The starting design was an 87-residue minibinder laid across a Roadblock/LAMTOR2 domain-containing protein from Burkholderiales, which it met with a strand, two helices and a long loop. All structures and outcomes described here were computed predictions, not measurements.

The target sequence: MDELMQRLIDECRMQDAVAMATLDNGMHVFAYPLPDQRTLLALGVGPDAALTAVELLERRAADLRDAADWLPSMFNDGSLYLLRRLKAEEEEGGEALAMQLELAMELLN

The starting binder: KLKAKEFYLVGLGTKAGKAMKKAAEAVEAAEEAFADFSDEDLLKVLKEAIDVLRGKGEMTEKVQHLFIIPKDANPFDNEDERTRLPQ

The two are predicted to dock like this:
């Protein structure tokens, strides 16, 4: 997981493009390059997933720790995503990024 | 361990890239809007957002910042714009 996410981050910057992946568990991931060598990371589930917007927000409300900086969103097709502008230490990967990814996965699972 | 089924790029000038730019701007606005909020304040806005989704409340500016609903684009409607990458 961490290696895949690090590659998305690296590729979106190197190619100046949106880097996207579909995971084996059906979740979708993308990285978008921001100014100042920052990255927007998104993790989400498709419109056919059992998770509802209400359930996602209820889970977010149950845990307001720093990991709750993931912003929930819903696109026109009903898919649900958590959006995060990565902090500097998260851009380098490692445990900071891994911890945030684990929390986002728990919210979407 | 989870693995990617697909790994690809989409150009920034495409509809998907522009949708992601709008999402990035919305995230930045939300970070500014909530910068000084306590956990208690954030919980109130979350409960308001849940009420709106259940049809029991009015959409407010704070709810819009907390729950982004991009109306104009779906970044994953991009099959004709993809460039595949090796694993």
């Amino acid at each position: 997981m961490d290696e895949l996410m690090q590659r998305l981050i690296d590729e979106c910057r190197m190619q100046d493009a949106v880097a996207m992946a579909t995971l084996d568990n059906g979740m979708h991931v993308f990285a978008y390059p921001l100014p100042d060598q920052r990255t927007l990371l998104a993790l989400g589930v498709g419109p056919d997933a059992a998770l509802t917007a209400v359930e996602l927000l209820e889970r977010r409300a149950a845990d307001l720790r720093d990991a709750a900086d993931w912003l929930p969103s819903m696109f026109n097709d009903g898919s649900l995503y958590l959006l995060r502008r990565l902090k500097a230490e998260e851009e380098e990967g490692g445990e900071a990024l891994a911890m945030q990814l684990e929390l986002a996965m728990e919210l979407l699972n | 361990k989870l693995k990617a089924k697909e790994f690809y790029l989409v150009g920034l000038g495409t509809k998907a890239g522009k949708a992601m730019k709008k999402a990035a701007e919305a995230v930045e606005a939300a970070e500014e809007a909530f910068a000084d909020f306590s956990d208690e304040d954030l919980l109130k806005v979350l409960k308001e957002a849940i009420d709106v989704l259940r049809g029991k409340g009015e959409m407010t500016e704070k709810v819009q910042h907390l729950f982004i609903i991009p109306k104009d684009a779906n970044p994953f409607d991009n099959e004709d714009e993809r460039t595949r990458l090796p694993q």

Binder residues 5 to 10 paired through backbone hydrogen bonds with the target strand bearing Val18, Met20 and Thr22. The binder's first helix covered the target's sheet around Phe30 and Tyr32, and its second lay along the target helix bearing Leu57. The loop followed target residues 71 to 77 and set the binder's Phe76 against target Met20, His28 and Phe30.

The first variant changed binder phenylalanine 67 to valine and asparagine 74 to histidine, and ranked level with the start, which remained the running best. Valine only grazed target Leu57 and Pro72 to Met74, where the ring had rested. Histidine kept the hydrogen bond to target Asp77 and added contact with Phe75, so a gain may have offset a loss.

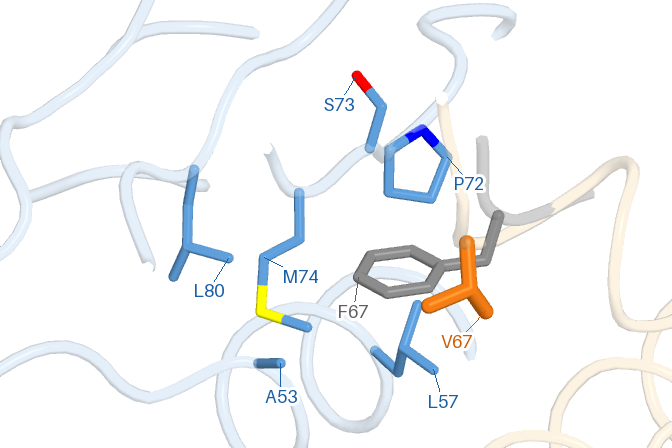
Phenylalanine 67 to valine near target Leu57, Pro72 and Met74, with the old side chain gray, the new one orange and target residues blue. These views use one predicted model apiece and draw its polar contacts as dashes; the discussion ignores those that don't recur across predictions.

Changing isoleucine 69 to leucine was predicted to be harmless. The differently branched side chain settled against target Met74, which isoleucine had only brushed, but this brought no advantage and was not kept.

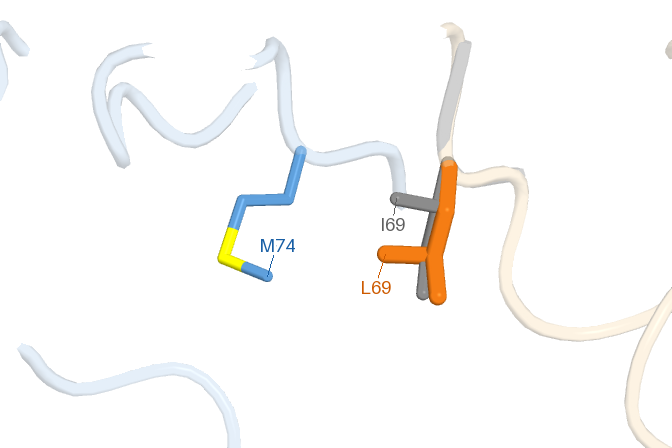
Isoleucine 69 to leucine, beside target Met74.

Leucine 46 to phenylalanine also left the ranking unchanged. On the binder's second helix, leucine had met target Arg60 and Ala61, and the ring reached Leu57 and Leu64 as well. Covering more of this target helix was apparently not enough to help.

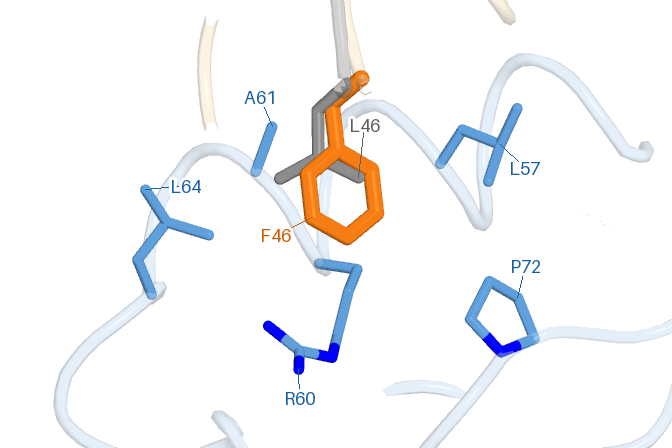
Leucine 46 to phenylalanine, with target Leu57, Arg60, Ala61 and Leu64.

Methionine 20 to alanine, in the binder's first helix, came out ahead in the prediction and became the running best. Alanine still met target Val18, Phe30 and Tyr32, while binder Val10 gained contact with target Val18. A methyl group may have let the helix sit more comfortably on this hydrophobic patch than a long, flexible chain did.

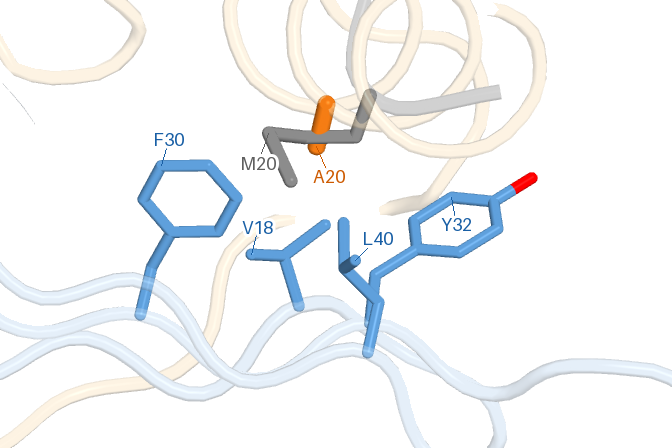
Binder methionine 20 to alanine, with target Val18, Phe30 and Tyr32.

Valine 10 to isoleucine with proline 86 to glutamate made no appreciable difference and was set aside. The binder's strand kept its hydrogen bond to target Val18, though it lost packing there, and its tail kept the bond to target Arg7. Both bonds used the binder's backbone, which probably explained the tolerance.

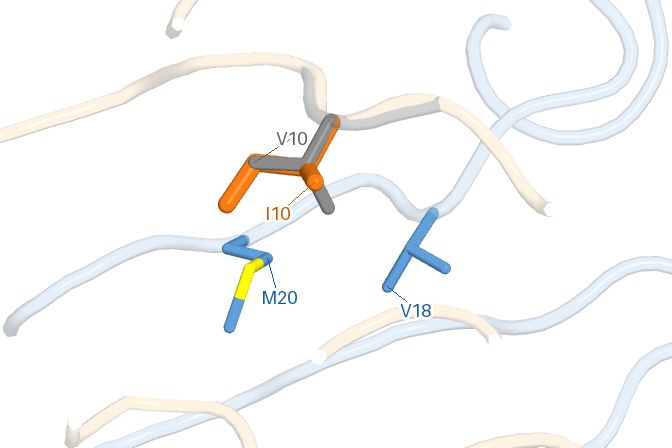
Valine 10 to isoleucine, beside target Val18 and Met20.

Leucine 66 to phenylalanine was predicted to be tolerated, without displacing the running best. Either side chain merely skimmed target Leu71 and Pro72, and the larger ring found no firm contact elsewhere.

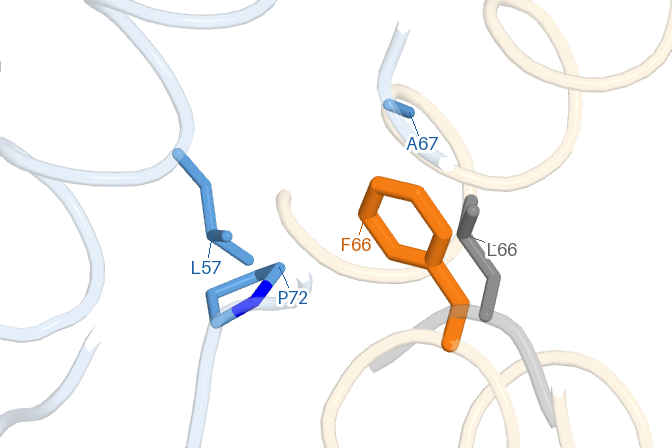
Leucine 66 to phenylalanine, near target Leu57, Ala67 and Pro72.

A variant combining glutamate 6 to isoleucine and leucine 9 to methionine ranked about the same and was not retained. The backbone bond from position 6 to target Thr22 survived the change in side chain. Methionine added target Glu11 and Val18 to leucine's contacts with Gln15, Ala17 and Ala19, to no evident benefit.

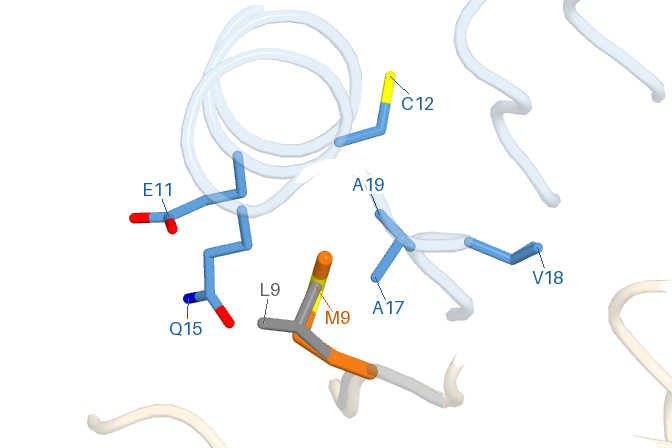
Leucine 9 to methionine, with target Glu11, Gln15, Val18 and Ala19.

Isoleucine 68 to proline was predicted to be advantageous, and joined Ala20 in the running best. Proline has no amide hydrogen to donate, and the backbone bond to target Pro72 disappeared, but contact with target Leu71 and bonds to Ser73 and Met74 remained. Its ring may have held the binder's loop in a shape suited to this target strand.

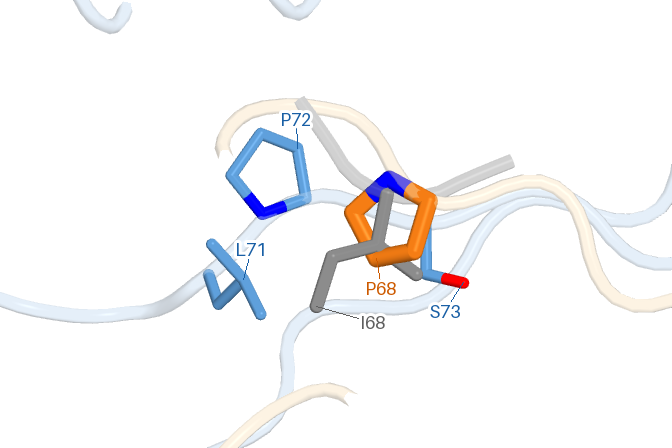
Isoleucine 68 to proline, alongside target Leu71, Pro72 and Ser73.

Phenylalanine 76 to tyrosine ranked worse and was dropped. The loop residue gained hydrogen bonds to the backbone of target Ala21 and Val29 but lost contact with Phe30. Those bonds perhaps failed to repay the cost of stripping water from the hydroxyl and shifting the ring.

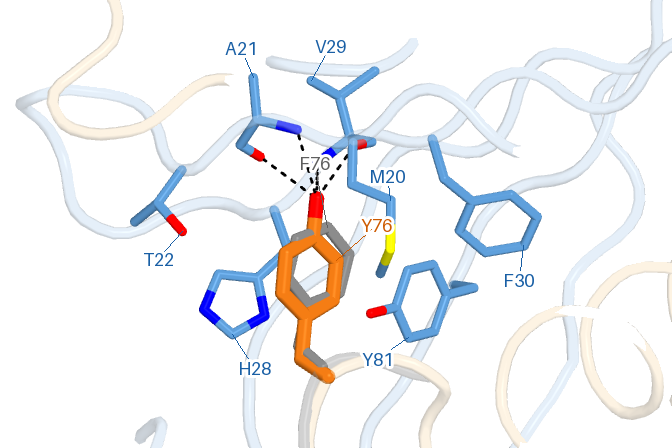
Phenylalanine 76 to tyrosine, among target Met20, Ala21, Val29 and Phe30.

Leucine 85 to aspartate was predicted to be harmful. Leucine in the binder's tail had leaned on target Glu11, whereas aspartate made no lasting contact. A short acidic side chain would offer less nonpolar surface and probably be repelled by the glutamate, and Leu85 stayed.

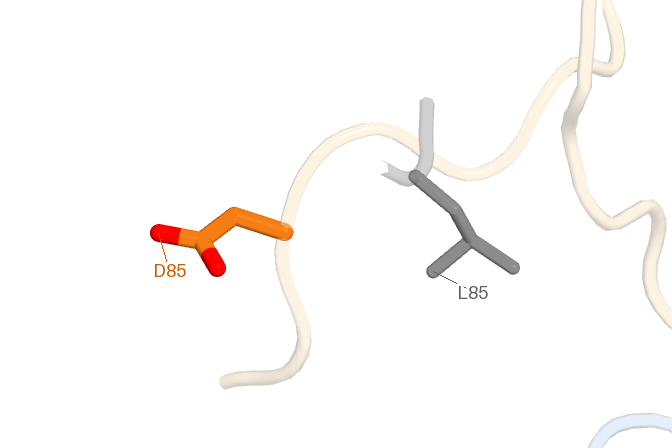
Leucine 85 to aspartate, with the old binder overlaid on the new pose and no target residue near enough to draw.

Together, glutamate 31 to histidine and leucine 43 to methionine were neutral in the prediction and were not adopted. Histidine touched target Arg85 without the former salt bridge, but binder Glu28 took up that pairing, possibly compensating. Methionine kept contact with target Ala61 and lost Leu64.

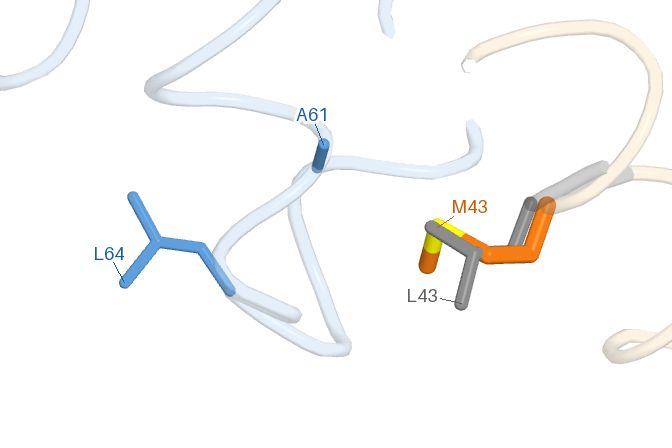
Leucine 43 to methionine, near target Ala61 and Leu64.

Arginine 54 to glutamate ranked alongside the running best, which stood. This edit in the second helix gave up contact with target Val54 and replaced a salt bridge to Glu58 with neighbouring negative charges. The contacts did not explain why that was tolerated.

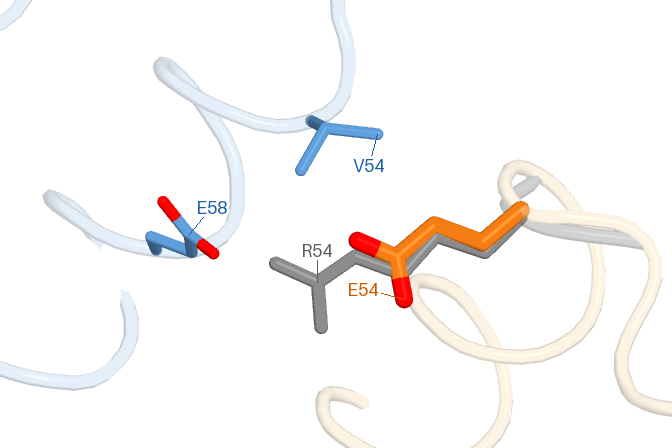
Arginine 54 to glutamate, opposite target Val54 and Glu58.

Tyrosine 8 to leucine with alanine 23 to valine came out far behind in the prediction. Leucine preserved the strand pairing but lost tyrosine's packing against target Met20. Valine reached target Phe30 and Phe75 as well as Leu83, and may have wedged the first helix against the sheet too tightly. Neither edit was tested alone, so either could have been responsible, and both were discarded.

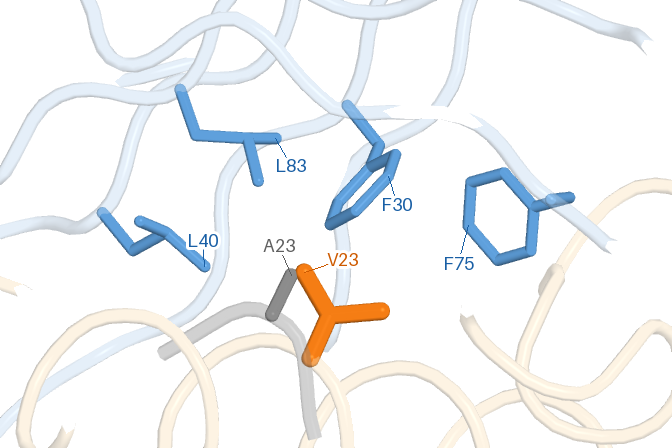
Alanine 23 to valine, with target Phe30, Phe75 and Leu83.

The pairing of leucine 9 to histidine and proline 68 to glutamine ranked worse and was left behind. Histidine stayed by target Gln15 but exchanged Ala19 for Ala17. Glutamine lost proline's contact with target Leu71 and its backbone bonds to Ser73 and Met74. Loosening of the loop was a plausible cause, though the strand edit could have contributed.

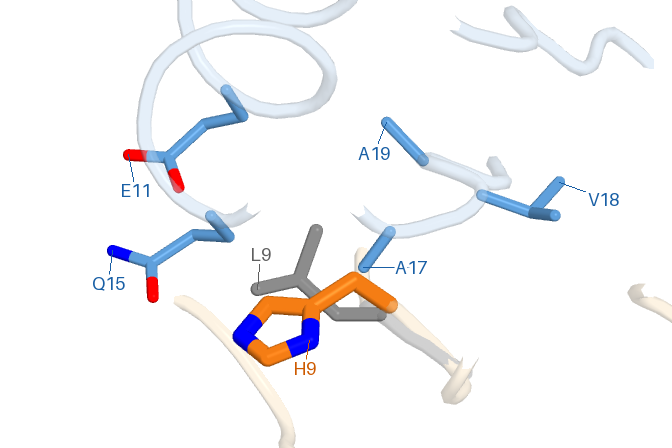
Leucine 9 to histidine, near target Gln15, Ala17 and Ala19.

Glutamate 6 to leucine with valine 27 to aspartate was predicted to be damaging, and neither was kept. Position 6 again retained its backbone bond to target Thr22. Aspartate took valine's place against target Leu40 and Leu83, and a charge on that nonpolar surface seemed the likelier liability, although it was not isolated.

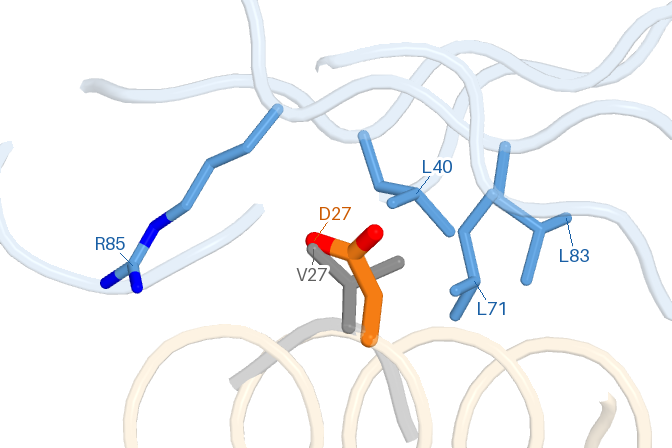
Valine 27 to aspartate, with target Leu40, Leu71 and Leu83.

With phenylalanine 76 to proline, the design fell behind in the prediction. Proline still touched target Met20 and Phe30 but no longer reached Ala21, His28 or Val29. Taken with the tyrosine result, this suggested a site suited to a large, wholly nonpolar ring, and the binder retained Phe76.

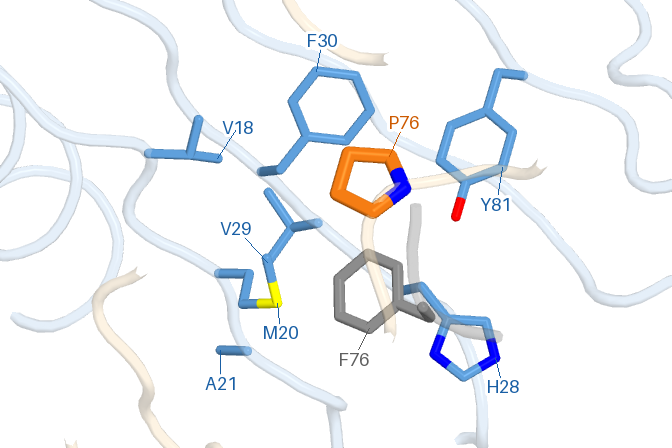
Phenylalanine 76 to proline, among target Met20, Ala21, His28 and Phe30.

Aspartate 39 to serine was predicted to be harmless and left the running best in place. Both residues lay at the fringe of the interface, scarcely reaching target Leu64, so the charge probably mattered little.

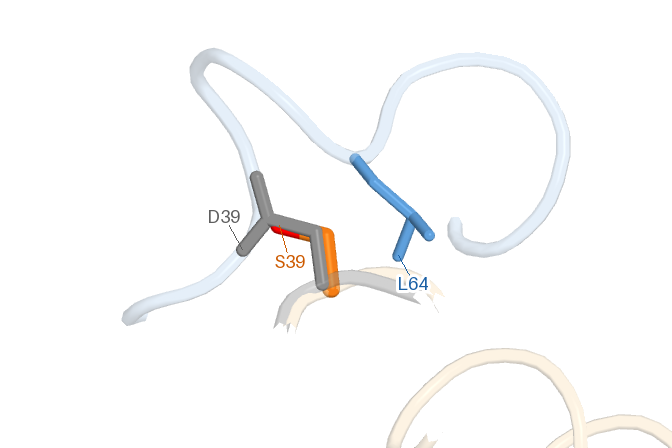
Aspartate 39 to serine, near target Leu64.

Phenylalanine 7 to methionine with leucine 46 to threonine ranked better, and both edits were carried forward. On the binder's strand, methionine kept contact with target Arg7 and Leu8 and added Leu4, perhaps because a flexible chain fitted that helix more closely. Threonine retained target Leu57 but released Arg60 and Ala61, while binder Phe67 gained target Leu80. The benefit could not be assigned to either edit alone.

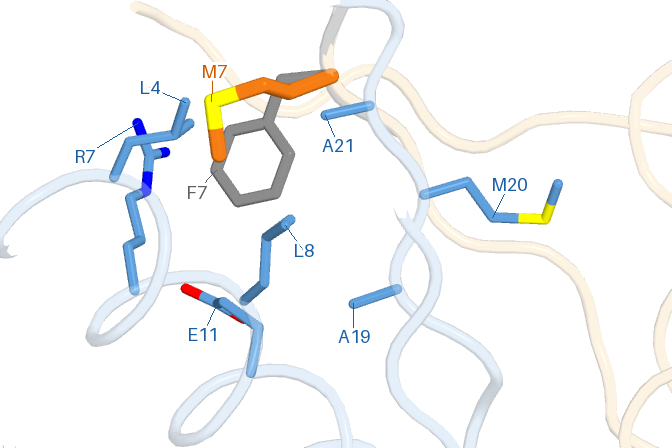
Phenylalanine 7 to methionine, with target Leu4, Arg7 and Leu8.

That variant was the best overall. Carrying Met7, Ala20, Thr46 and Pro68, it ranked far better than the start and had a confidently predicted interface.

Its sequence: KLKAKEMYLVGLGTKAGKAAKKAAEAVEAAEEAFADFSDEDLLKVTKEAIDVLRGKGEMTEKVQHLFPIPKDANPFDNEDERTRLPQ

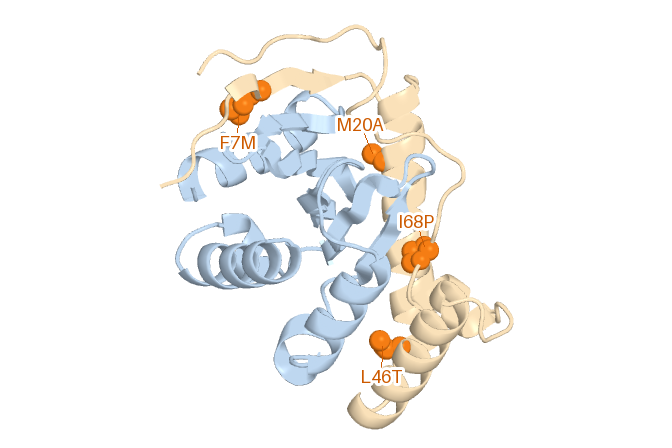
The whole final complex, with the target pale blue, the binder pale orange and side chains that differ from the start as orange spheres.

The predictions favored a binder that paired a strand with target Val18 to Thr22 and flanked that pairing with largely hydrophobic side chains, here the binder's Met7, Tyr8, Leu9 and Val10. Over the target's sheet, they favored a small residue at binder position 20 and, on the weaker evidence of paired edits, a small one at 23 and a nonpolar one at 27. In the binder's loop and tail, they preferred Pro68 along target Leu71 to Met74, Phe76 against target Met20 and Phe30, and Leu85 beside target Glu11. The second helix accepted varied sizes and charges, and extra contact alone was no guarantee of improvement.

The predictions argued against tyrosine or proline at binder position 76 and aspartate at 85. They also disfavored the binder combinations of His9 with Gln68, Leu6 with Asp27 and, most strongly, Leu8 with Val23.